A binder for this HTH arsR-type domain-containing protein from a Planctomycetota bacterium faces a mixed surface. Carboxylates and arginines surround a few nonpolar side chains, and covering any charged group costs water contacts that must be replaced.

Target sequence: MELDRLIHERVRLGIVSALAVNGSLTFTDLRSLLGTTDGNLSAHARRLEDAGYVLCRKTFEGRTPKTEYQLTDIGRQELNAYLNHMEAIIQATRD

Starting antibody Fv: VH: QVQLQESGPGLVAPSQSLSITCTVSGFFLTDLMVNWVRQPPGKGLEWLGMILHFNSQTYNSALKSRLSISKDNSKSQVFLKMNSLHTDDTARYYCARIFRPPMAYWGQGTTVTVSS VL: DIVLTQSPASLSASVGETVTITCRASGNESEKVAWYQQKQGKSPQLLVYYADNLEDGVPSRFSGSGSGTQYSLKINSLQPDDFGSYYCQHRSTIQTFGGGTKLEIK

Computed backbone of the complex, before any changes:
């Protein structure tokens, strides 16, 4: 049983967990919640987006871009699988 | 320079099995998922299934009993197998990275004809 | 699985006209659709994702809209290069394509 390496990372686990609870969040919201730098957040969010776990909406209203993230159906499925694996590890360790 | 290329048998008899290989470059399969899509001559696109990052698969519900998707990360290859072929399985078969960003990438497709 | 009903199935138009293609999803909580263009003998190419976001390099005369169960692709000032087939796609753990719209020169 192998943990999903895309989710099993401190910042990326934080991203997908925050999105699962909140539905959608802006870049600024995620940065504040996770207490990380713009560059670090951007890099980790990009990994999740490339993997199809999160979607990123880019809107060009006039000159101002808006960035909002949400968990995809695939991302939600993979987070649930990750959590089930963690529960199995916890059970095995307690026995 | 993301690239996907399909390689298949061309002609297959009914009731036999189809095997197609997708060779990928420019990304690692452990980080990305790959989809299979087919298009019968003169018809629309039909999604067949995909393989997720850690060997989980999802399939088109109507075809699930006949399909198997697997991958070999060390060879950068994804495999599609379809059993019990019918003549209406004749189509162009694509592998694709359909997700964002930066853009969706499709192979050129390989034509499979099912005929006796 | 979500069914996407795409209309019209075919459409004739002249260069310079504006056309609209529609896509209706059978489910009420569908993720927003993507739109693809496929030219004869070529692989599909992404035009629009998340209903209304234009892919890099796609001309601004293409635009997408919609939410819930109703989505549209609009092509302003048709160019010769725009003729071909168009597909909407719903992306989830199961992927679904619309039946396609063939856009032909009048």
């Amino acid at each position: 049983m192998e943990l999903d390496r895309l989710i099993h990372e401190r910042v990326r686990l934080g991203i997908v967990s925050a999105l699962a609870v909140n539905g959608s969040l802006t870049f600024t919201d995620l940065r504040s919640l996770l207490g990380t730098t713009d560059g670090n957040l951007s890099a980790h969010a990009r990994r999740l987006e490339d993997a199809g776990y999160v979607l990123c909406r880019k809107t060009f209203e006039g000159r101002t871009p808006k960035t909002e993230y949400q968990l995809t159906d695939i991302g939600r499925q993979e987070l649930n699988a990750y959590l089930n694996h963690m529960e199995a590890i916890i059970q095995a360790t307690r026995d | 320079q993301v690239q996907l290329q399909e390689s298949g048998p061309g002609l297959v008899a009914p009731s036999q099995s189809l095997s197609i290989t997708c060779t990928v470059s420019g990304f690692f399969l452990t980080d990305l998922m790959v989809n299979w899509v087919r298009q019968p001559p003169g018809k629309g696109l039909e999604w067949l299934g995909m393989i997720l990052h850690f060997n989980s698969q999802t399939y088109n519900s109507a075809l699930k009993s006949r399909l198997s998707i697997s991958k070999d990360n060390s060879k950068s290859q994804v495999f599609l197998k379809m059993n019990s072929l019918h003549t209406d399985d004749t189509a162009r078969y694509y592998c694709a990275r359909i997700f964002r960003p930066p853009m969706a990438y499709w192979g050129q497709g390989t034509t499979v004809t099912v005929s006796s | 699985d979500i069914v996407l009903t795409q209309s019209p199935a075919s459409l004739s138009a002249s260069v310079g006209e504006t056309v609209t293609i529609t896509c209706r999803a059978s489910g009420n909580e569908s993720e927003k659709v993507a739109w693809y263009q496929q030219k004869q003998g070529k692989s599909p190419q992404l035009l629009v994702y998340y209903a209304d976001n234009l892919e890099d390099g796609v001309p601004s005369r293409f635009s997408g809209s919609g939410s819930g169960t109703q989505y549209s692709l609009k092509i302003n000032s048709l160019q010769p290069d725009d003729f071909g087939s168009y597909y909407c796609q719903h992306r989830s753990t199961i992927q679904t394509f619309g039946g396609g719209t063939k856009l032909e020169i009048k």

HC and LC mark the binder's heavy and light chains, each numbered sequentially; residues without a chain label belong to the target. All structures and binding effects here come from prediction, not laboratory measurement. Each mutant is compared with the baseline, the best design so far.

## Mutant 1: HC Phe99

With tryptophan in place of HC Phe99, in CDR-H3, the mutant should bind more tightly than the starting design. Phenylalanine rests against Ile74, while the indole also reaches Gly52 and Thr72. The broader coverage probably outweighs HC His53 losing its contacts with Ala51. Tryptophan joins the baseline.

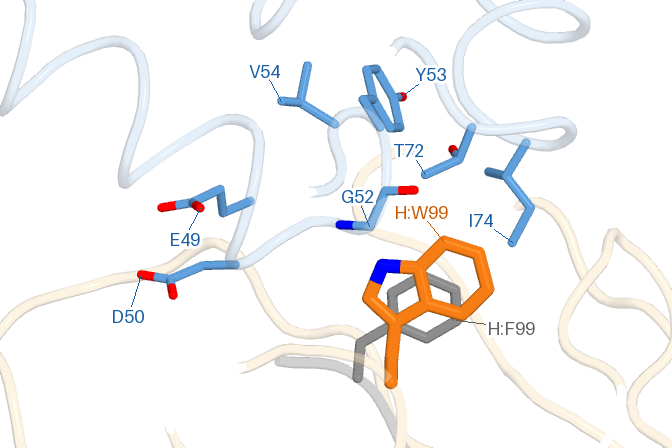
Tryptophan (orange) in place of HC Phe99 (gray), with target residues including Gly52, Thr72 and Ile74 in blue. Throughout, dashed lines are the polar contacts of just the one model drawn; the text goes by what most predictions agree on, which may be fewer bonds.

## Mutant 2: HC Leu52

Per the model, phenylalanine in place of HC Leu52 probably lowers affinity sharply. This CDR-H2 leucine lies against Ile74, and the mutant has no reliable placement on the target. A rigid ring may not fit where the branched chain does.

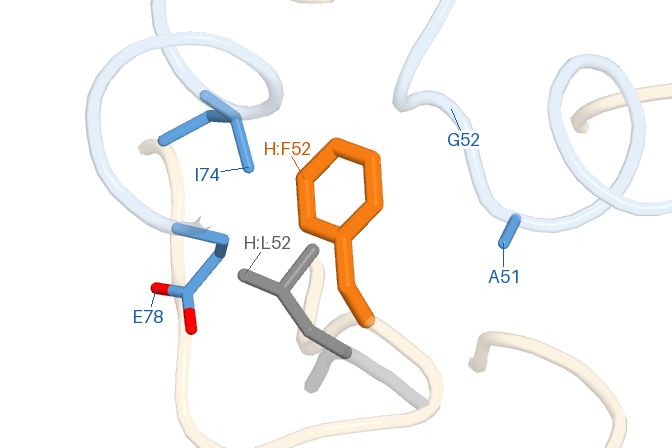
Phenylalanine in place of HC Leu52, near Ile74 and Glu78.

## Mutant 3: HC Arg100

With aspartate in place of HC Arg100, predicted affinity falls steeply. The CDR-H3 arginine, although close to the like-charged Arg46, touches Glu49 and forms a salt bridge with Asp50. No dependable complex emerges for aspartate, which would presumably repel both carboxylates.

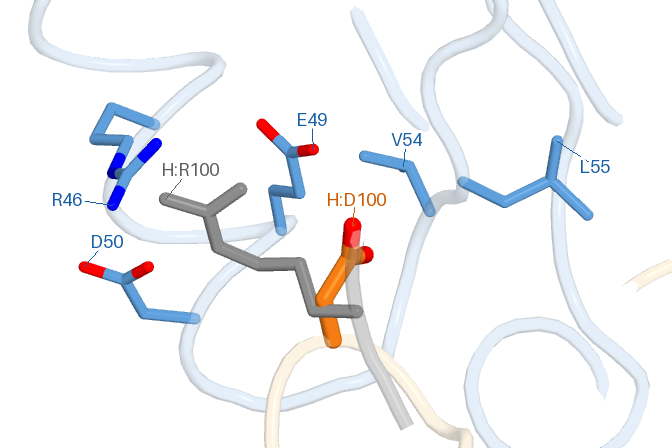
Aspartate in place of HC Arg100, near Arg46, Glu49 and Asp50.

## Mutant 4: HC Phe54 and Ile98

With glycine in place of HC Phe54 and leucine in place of HC Ile98, modelled binding is better. The CDR-H2 ring lies along Glu2, Leu3 and Asp4, contacts that glycine gives up. Neither residue at position 98, in CDR-H3, holds the target. Contacts do not explain the gain, and neither substitution can be credited alone. Both are carried forward.

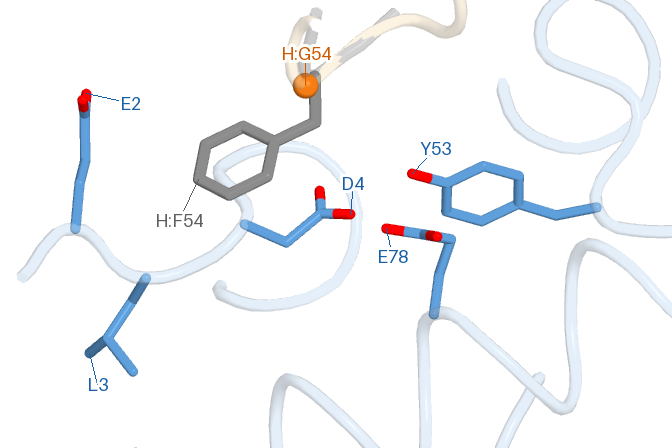
Glycine in place of HC Phe54, near Glu2, Leu3 and Asp4.

## Mutant 5: HC Pro101

Valine in place of HC Pro101 gives a predicted affinity that is compromised. In CDR-H3, proline grazes Glu49 and valine grazes Asp50. The cost may lie elsewhere: HC Asp31 loses its salt bridge to Arg47 and LC Asn53 its hydrogen bond to Lys58, although HC Ser56 gains one to Glu78.

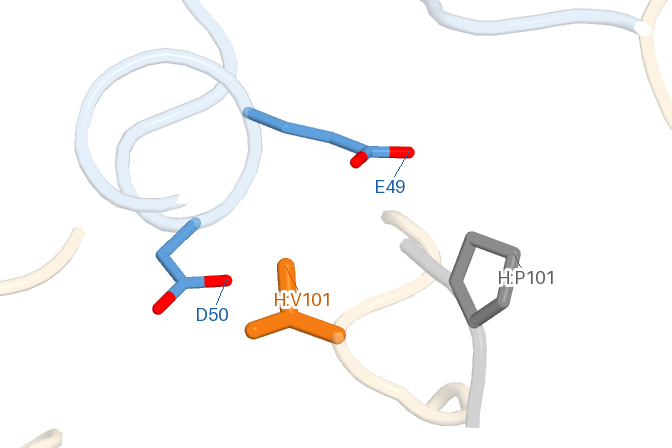
Valine in place of HC Pro101, near Glu49 and Asp50, with the old binder laid onto the new pose.

## Mutant 6: HC Arg97

With glutamine in place of HC Arg97, computed affinity comes out far behind the baseline. This CDR-H3 arginine leans on Asp50 and hydrogen-bonds to its backbone. The mutant cannot be placed with confidence, perhaps because glutamine lacks the reach and charge that suit this acidic patch.

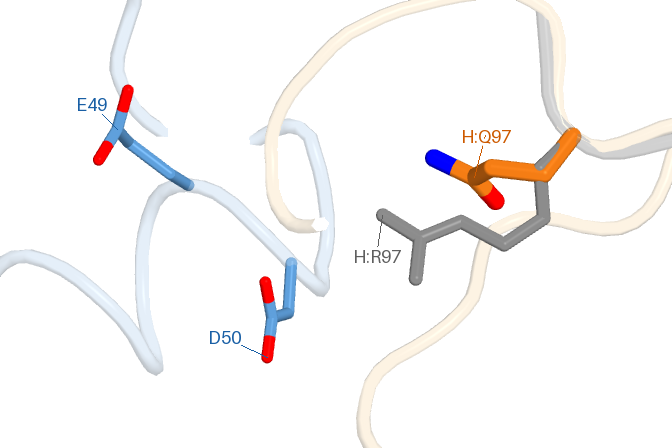
Glutamine in place of HC Arg97, near Glu49 and Asp50, with the mutant laid onto the earlier pose.

## Mutant 7: LC Tyr49

Methionine in place of LC Tyr49 should weaken binding. The framework tyrosine lies against Arg57, whereas methionine finds no lasting contact. An aromatic face suits an arginine, and new heavy-chain contacts with Asp50, Cys56 and Glu78 apparently do not compensate.

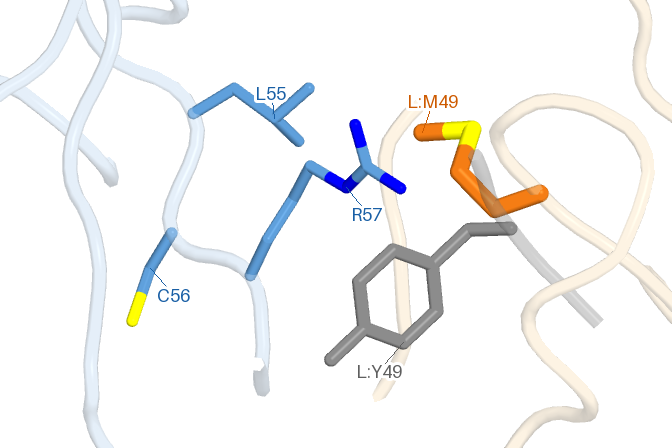
Methionine in place of LC Tyr49, near Leu55 and Arg57.

## Mutant 8: HC Thr30 and LC Glu31

Per the model, tyrosine in place of HC Thr30 together with aspartate in place of LC Glu31 probably lowers affinity. In CDR-H1, threonine brushes Arg5, but tyrosine has no stable partner. In CDR-L1, glutamate touches Thr72 and hydrogen-bonds to the Asp73 backbone despite their like charges; the shorter aspartate only skims Arg57. Either substitution could be responsible.

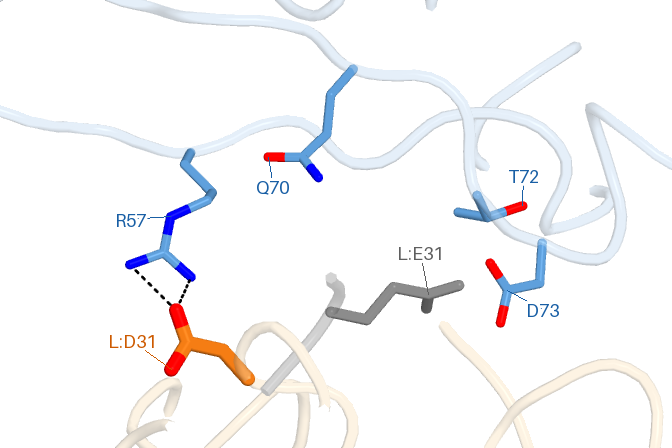
Aspartate in place of LC Glu31, near Arg57, Thr72 and Asp73.

## Mutant 9: LC Asn53 and Asp56

With tryptophan in place of LC Asn53 and glutamate in place of LC Asp56, both in CDR-L2, predicted affinity drops greatly. Asparagine touches Arg57 and hydrogen-bonds to the Lys58 backbone; tryptophan instead spreads over Leu55, Cys56 and Arg57. LC position 56 stays unengaged. The binder shifts, losing contacts that include the HC Asp31 bridge to Arg47. Bulk may displace it, though the substitutions are not tested separately.

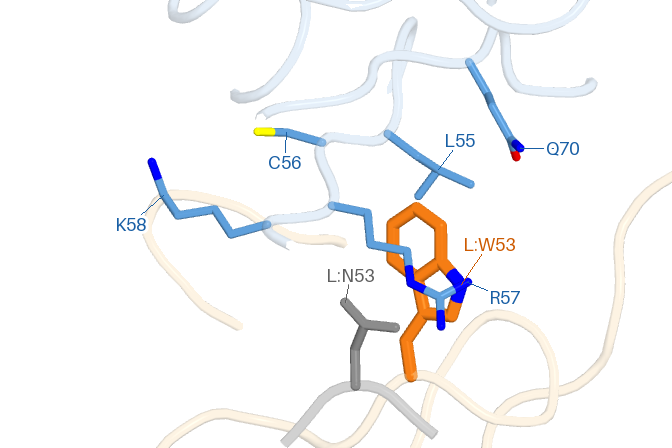
Tryptophan in place of LC Asn53, near Leu55, Cys56, Arg57 and Lys58.

## Mutant 10: LC Ser92

With arginine in place of LC Ser92, modelled binding is much worse. This CDR-L3 serine sits against Asp73 and hydrogen-bonds to it. Arginine offers a complementary charge but yields no trustworthy arrangement, suggesting too little room.

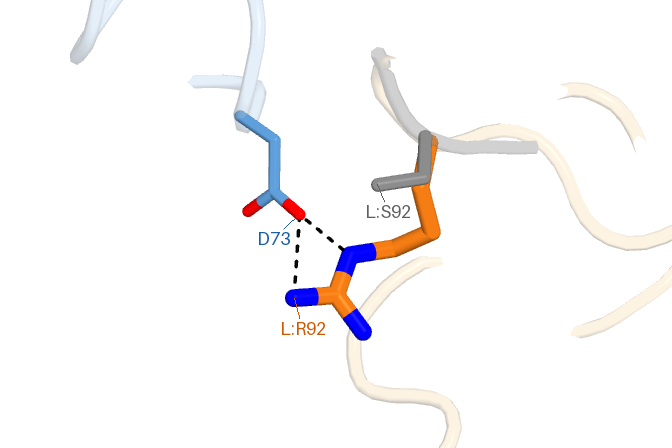
Arginine in place of LC Ser92, beside Asp73.

## Mutant 11: LC Ser30

Asparagine in place of LC Ser30 leaves predicted affinity reduced. The CDR-L1 serine lightly touches Gln70 and Asp73, while asparagine holds neither. LC Asn53 also loses its bond to Lys58 as HC Ser56 gains one to Glu78, so the cause is unclear.

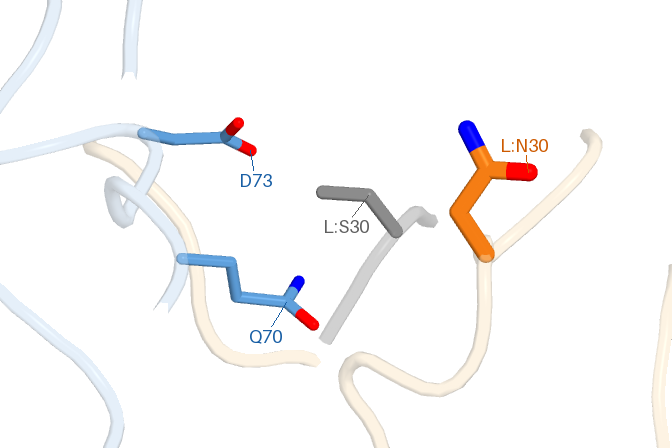
Asparagine in place of LC Ser30, near Gln70 and Asp73.

## Mutant 12: LC Ser92

With threonine in place of LC Ser92, computed affinity comes out far behind. Threonine keeps the hydroxyl that serine offers Asp73, yet the model cannot settle on a complex. Together with the arginine result, this suggests that even one extra methyl group is too much.

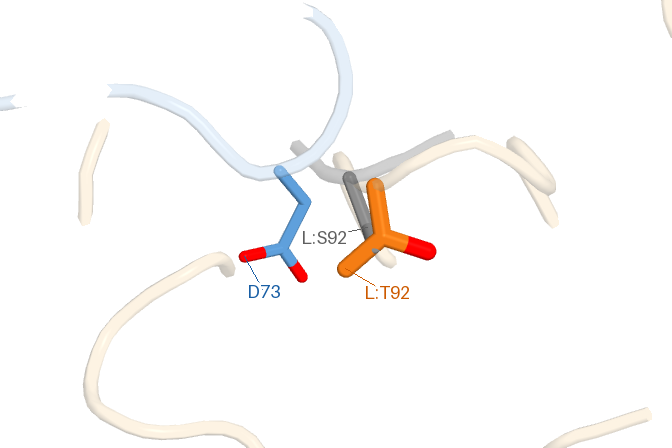
Threonine in place of LC Ser92, beside Asp73.

## Mutant 13: LC Tyr49

With lysine in place of LC Tyr49, the mutant should bind much less tightly. Like methionine, lysine loses the Arg57 contact, and the HC Asp31 bridge to Arg47 also disappears. Bringing positive charge near Arg57 may explain the heavier penalty.

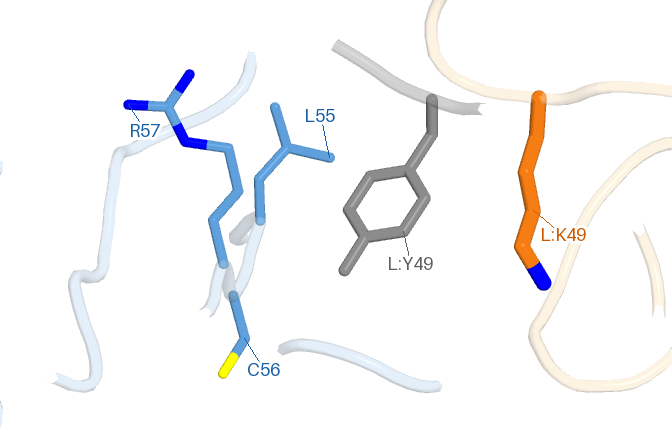
Lysine in place of LC Tyr49, near Leu55 and Arg57.

## Mutant 14: HC His53

Per the model, proline in place of HC His53 probably boosts affinity. The CDR-H2 histidine hydrogen-bonds to Asp4 and touches Leu6; proline nestles against Leu6 and Tyr53, plausible partners for a nonpolar ring. The binder shifts, so LC Lys32 pairs with Asp73 and HC Ser56 bonds to Glu78, while HC Arg97 and LC Glu31 lose their bonds to the target backbone. The gain may reflect this whole rearrangement. Proline is retained.

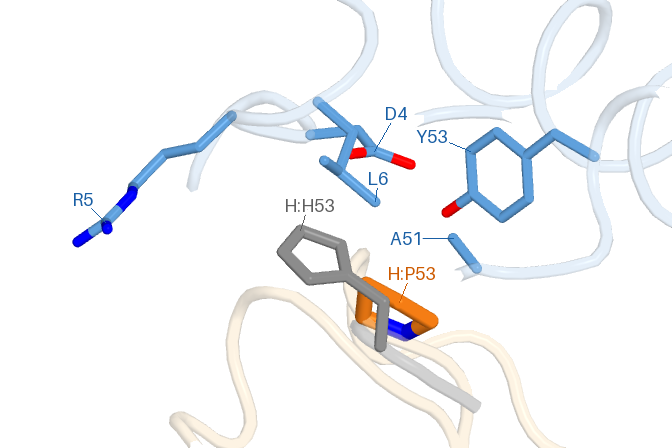
Proline in place of HC His53, near Asp4, Leu6 and Tyr53.

## Mutant 15: HC Ser56 and LC Lys32

With proline in place of HC Ser56 and threonine in place of LC Lys32, predicted affinity plunges. In CDR-H2, proline touches Glu78 but cannot donate serine's hydrogen bond. In CDR-L1, threonine gives up the salt bridge to Asp73, which also loses its bond from LC Ser92. Depriving two carboxylates of partners is the likely cost, though each substitution's share is unknown.

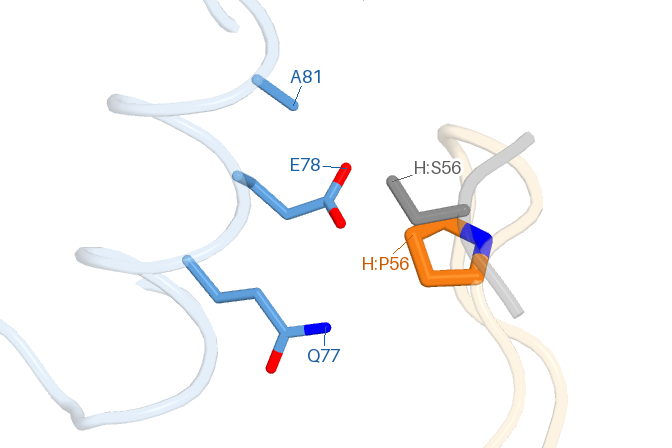
Proline in place of HC Ser56, near Gln77 and Glu78.

## Mutant 16: HC Pro101

With leucine in place of HC Pro101, modelled binding is essentially unaffected. Neither residue engages the target steadily, although neighbouring HC Arg100 loses some contact with Glu49. Valine's earlier penalty might therefore reflect its branching next to the backbone, though the baseline has since changed. Proline stays.

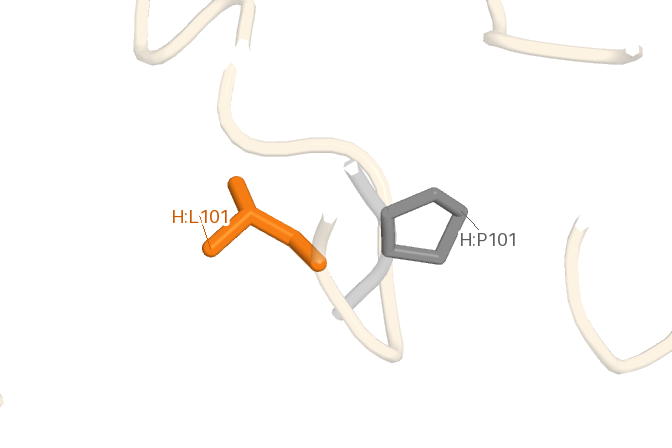
Leucine in place of HC Pro101, with no target residue close enough to draw.

## Mutant 17: HC Thr58

Asparagine in place of HC Thr58 gives an improved predicted affinity. The CDR-H2 threonine only brushes Gln77, whereas asparagine hydrogen-bonds to it, and LC Glu31 gains contact with Arg57. The amide probably has the reach that the hydroxyl lacks. Asparagine is kept.

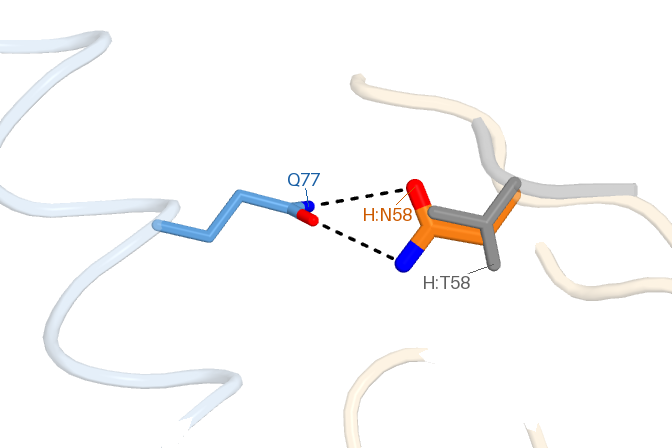
Asparagine in place of HC Thr58, beside Gln77.

## What the target wants

Mutant 17 is the best design overall, carrying HC Pro53, Gly54, Asn58, Leu98 and Trp99. Its interface is confidently modelled, and it is predicted to bind far better than the starting design.

Final sequence: VH: QVQLQESGPGLVAPSQSLSITCTVSGFFLTDLMVNWVRQPPGKGLEWLGMILPGNSQNYNSALKSRLSISKDNSKSQVFLKMNSLHTDDTARYYCARLWRPPMAYWGQGTTVTVSS VL: DIVLTQSPASLSASVGETVTITCRASGNESEKVAWYQQKQGKSPQLLVYYADNLEDGVPSRFSGSGSGTQYSLKINSLQPDDFGSYYCQHRSTIQTFGGGTKLEIK

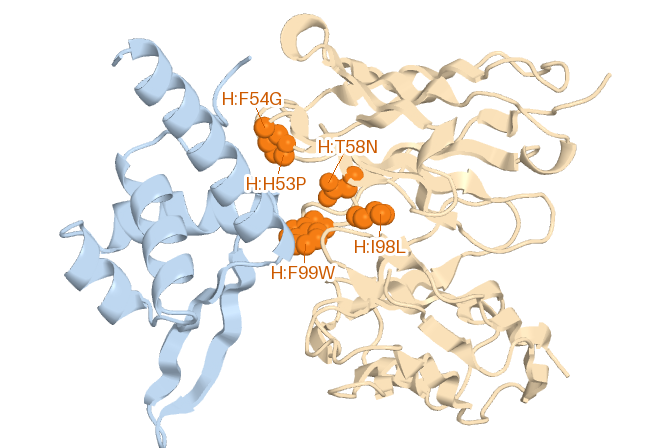
The final complex, with the target pale blue, the binder pale orange and side chains that differ from the start as orange spheres.

The predictions favor nonpolar side chains of the right shape: HC Met33, Met50 and Leu52 around Ile74, HC Pro53 against Leu6 and Tyr53, and HC Trp99 finally settled over Asp50 and Gly52.

They also favor matched polar partners. HC Arg100 pairs with Glu49 and Asp50, LC Lys32 with Asp73, HC Asp31 with Arg47, and LC Glu31 with Arg57. LC Ser92, HC Ser56 and HC Asn58 hydrogen-bond to Asp73, Glu78 and Gln77, respectively. HC Arg97 and LC Tyr49 appear worth keeping, although neither is a steady contact in the final model.

The predictions disfavor removing positive charge near Asp50, replacing the ring at LC 49 with a flexible chain, and adding bulk at HC 52 or LC 92.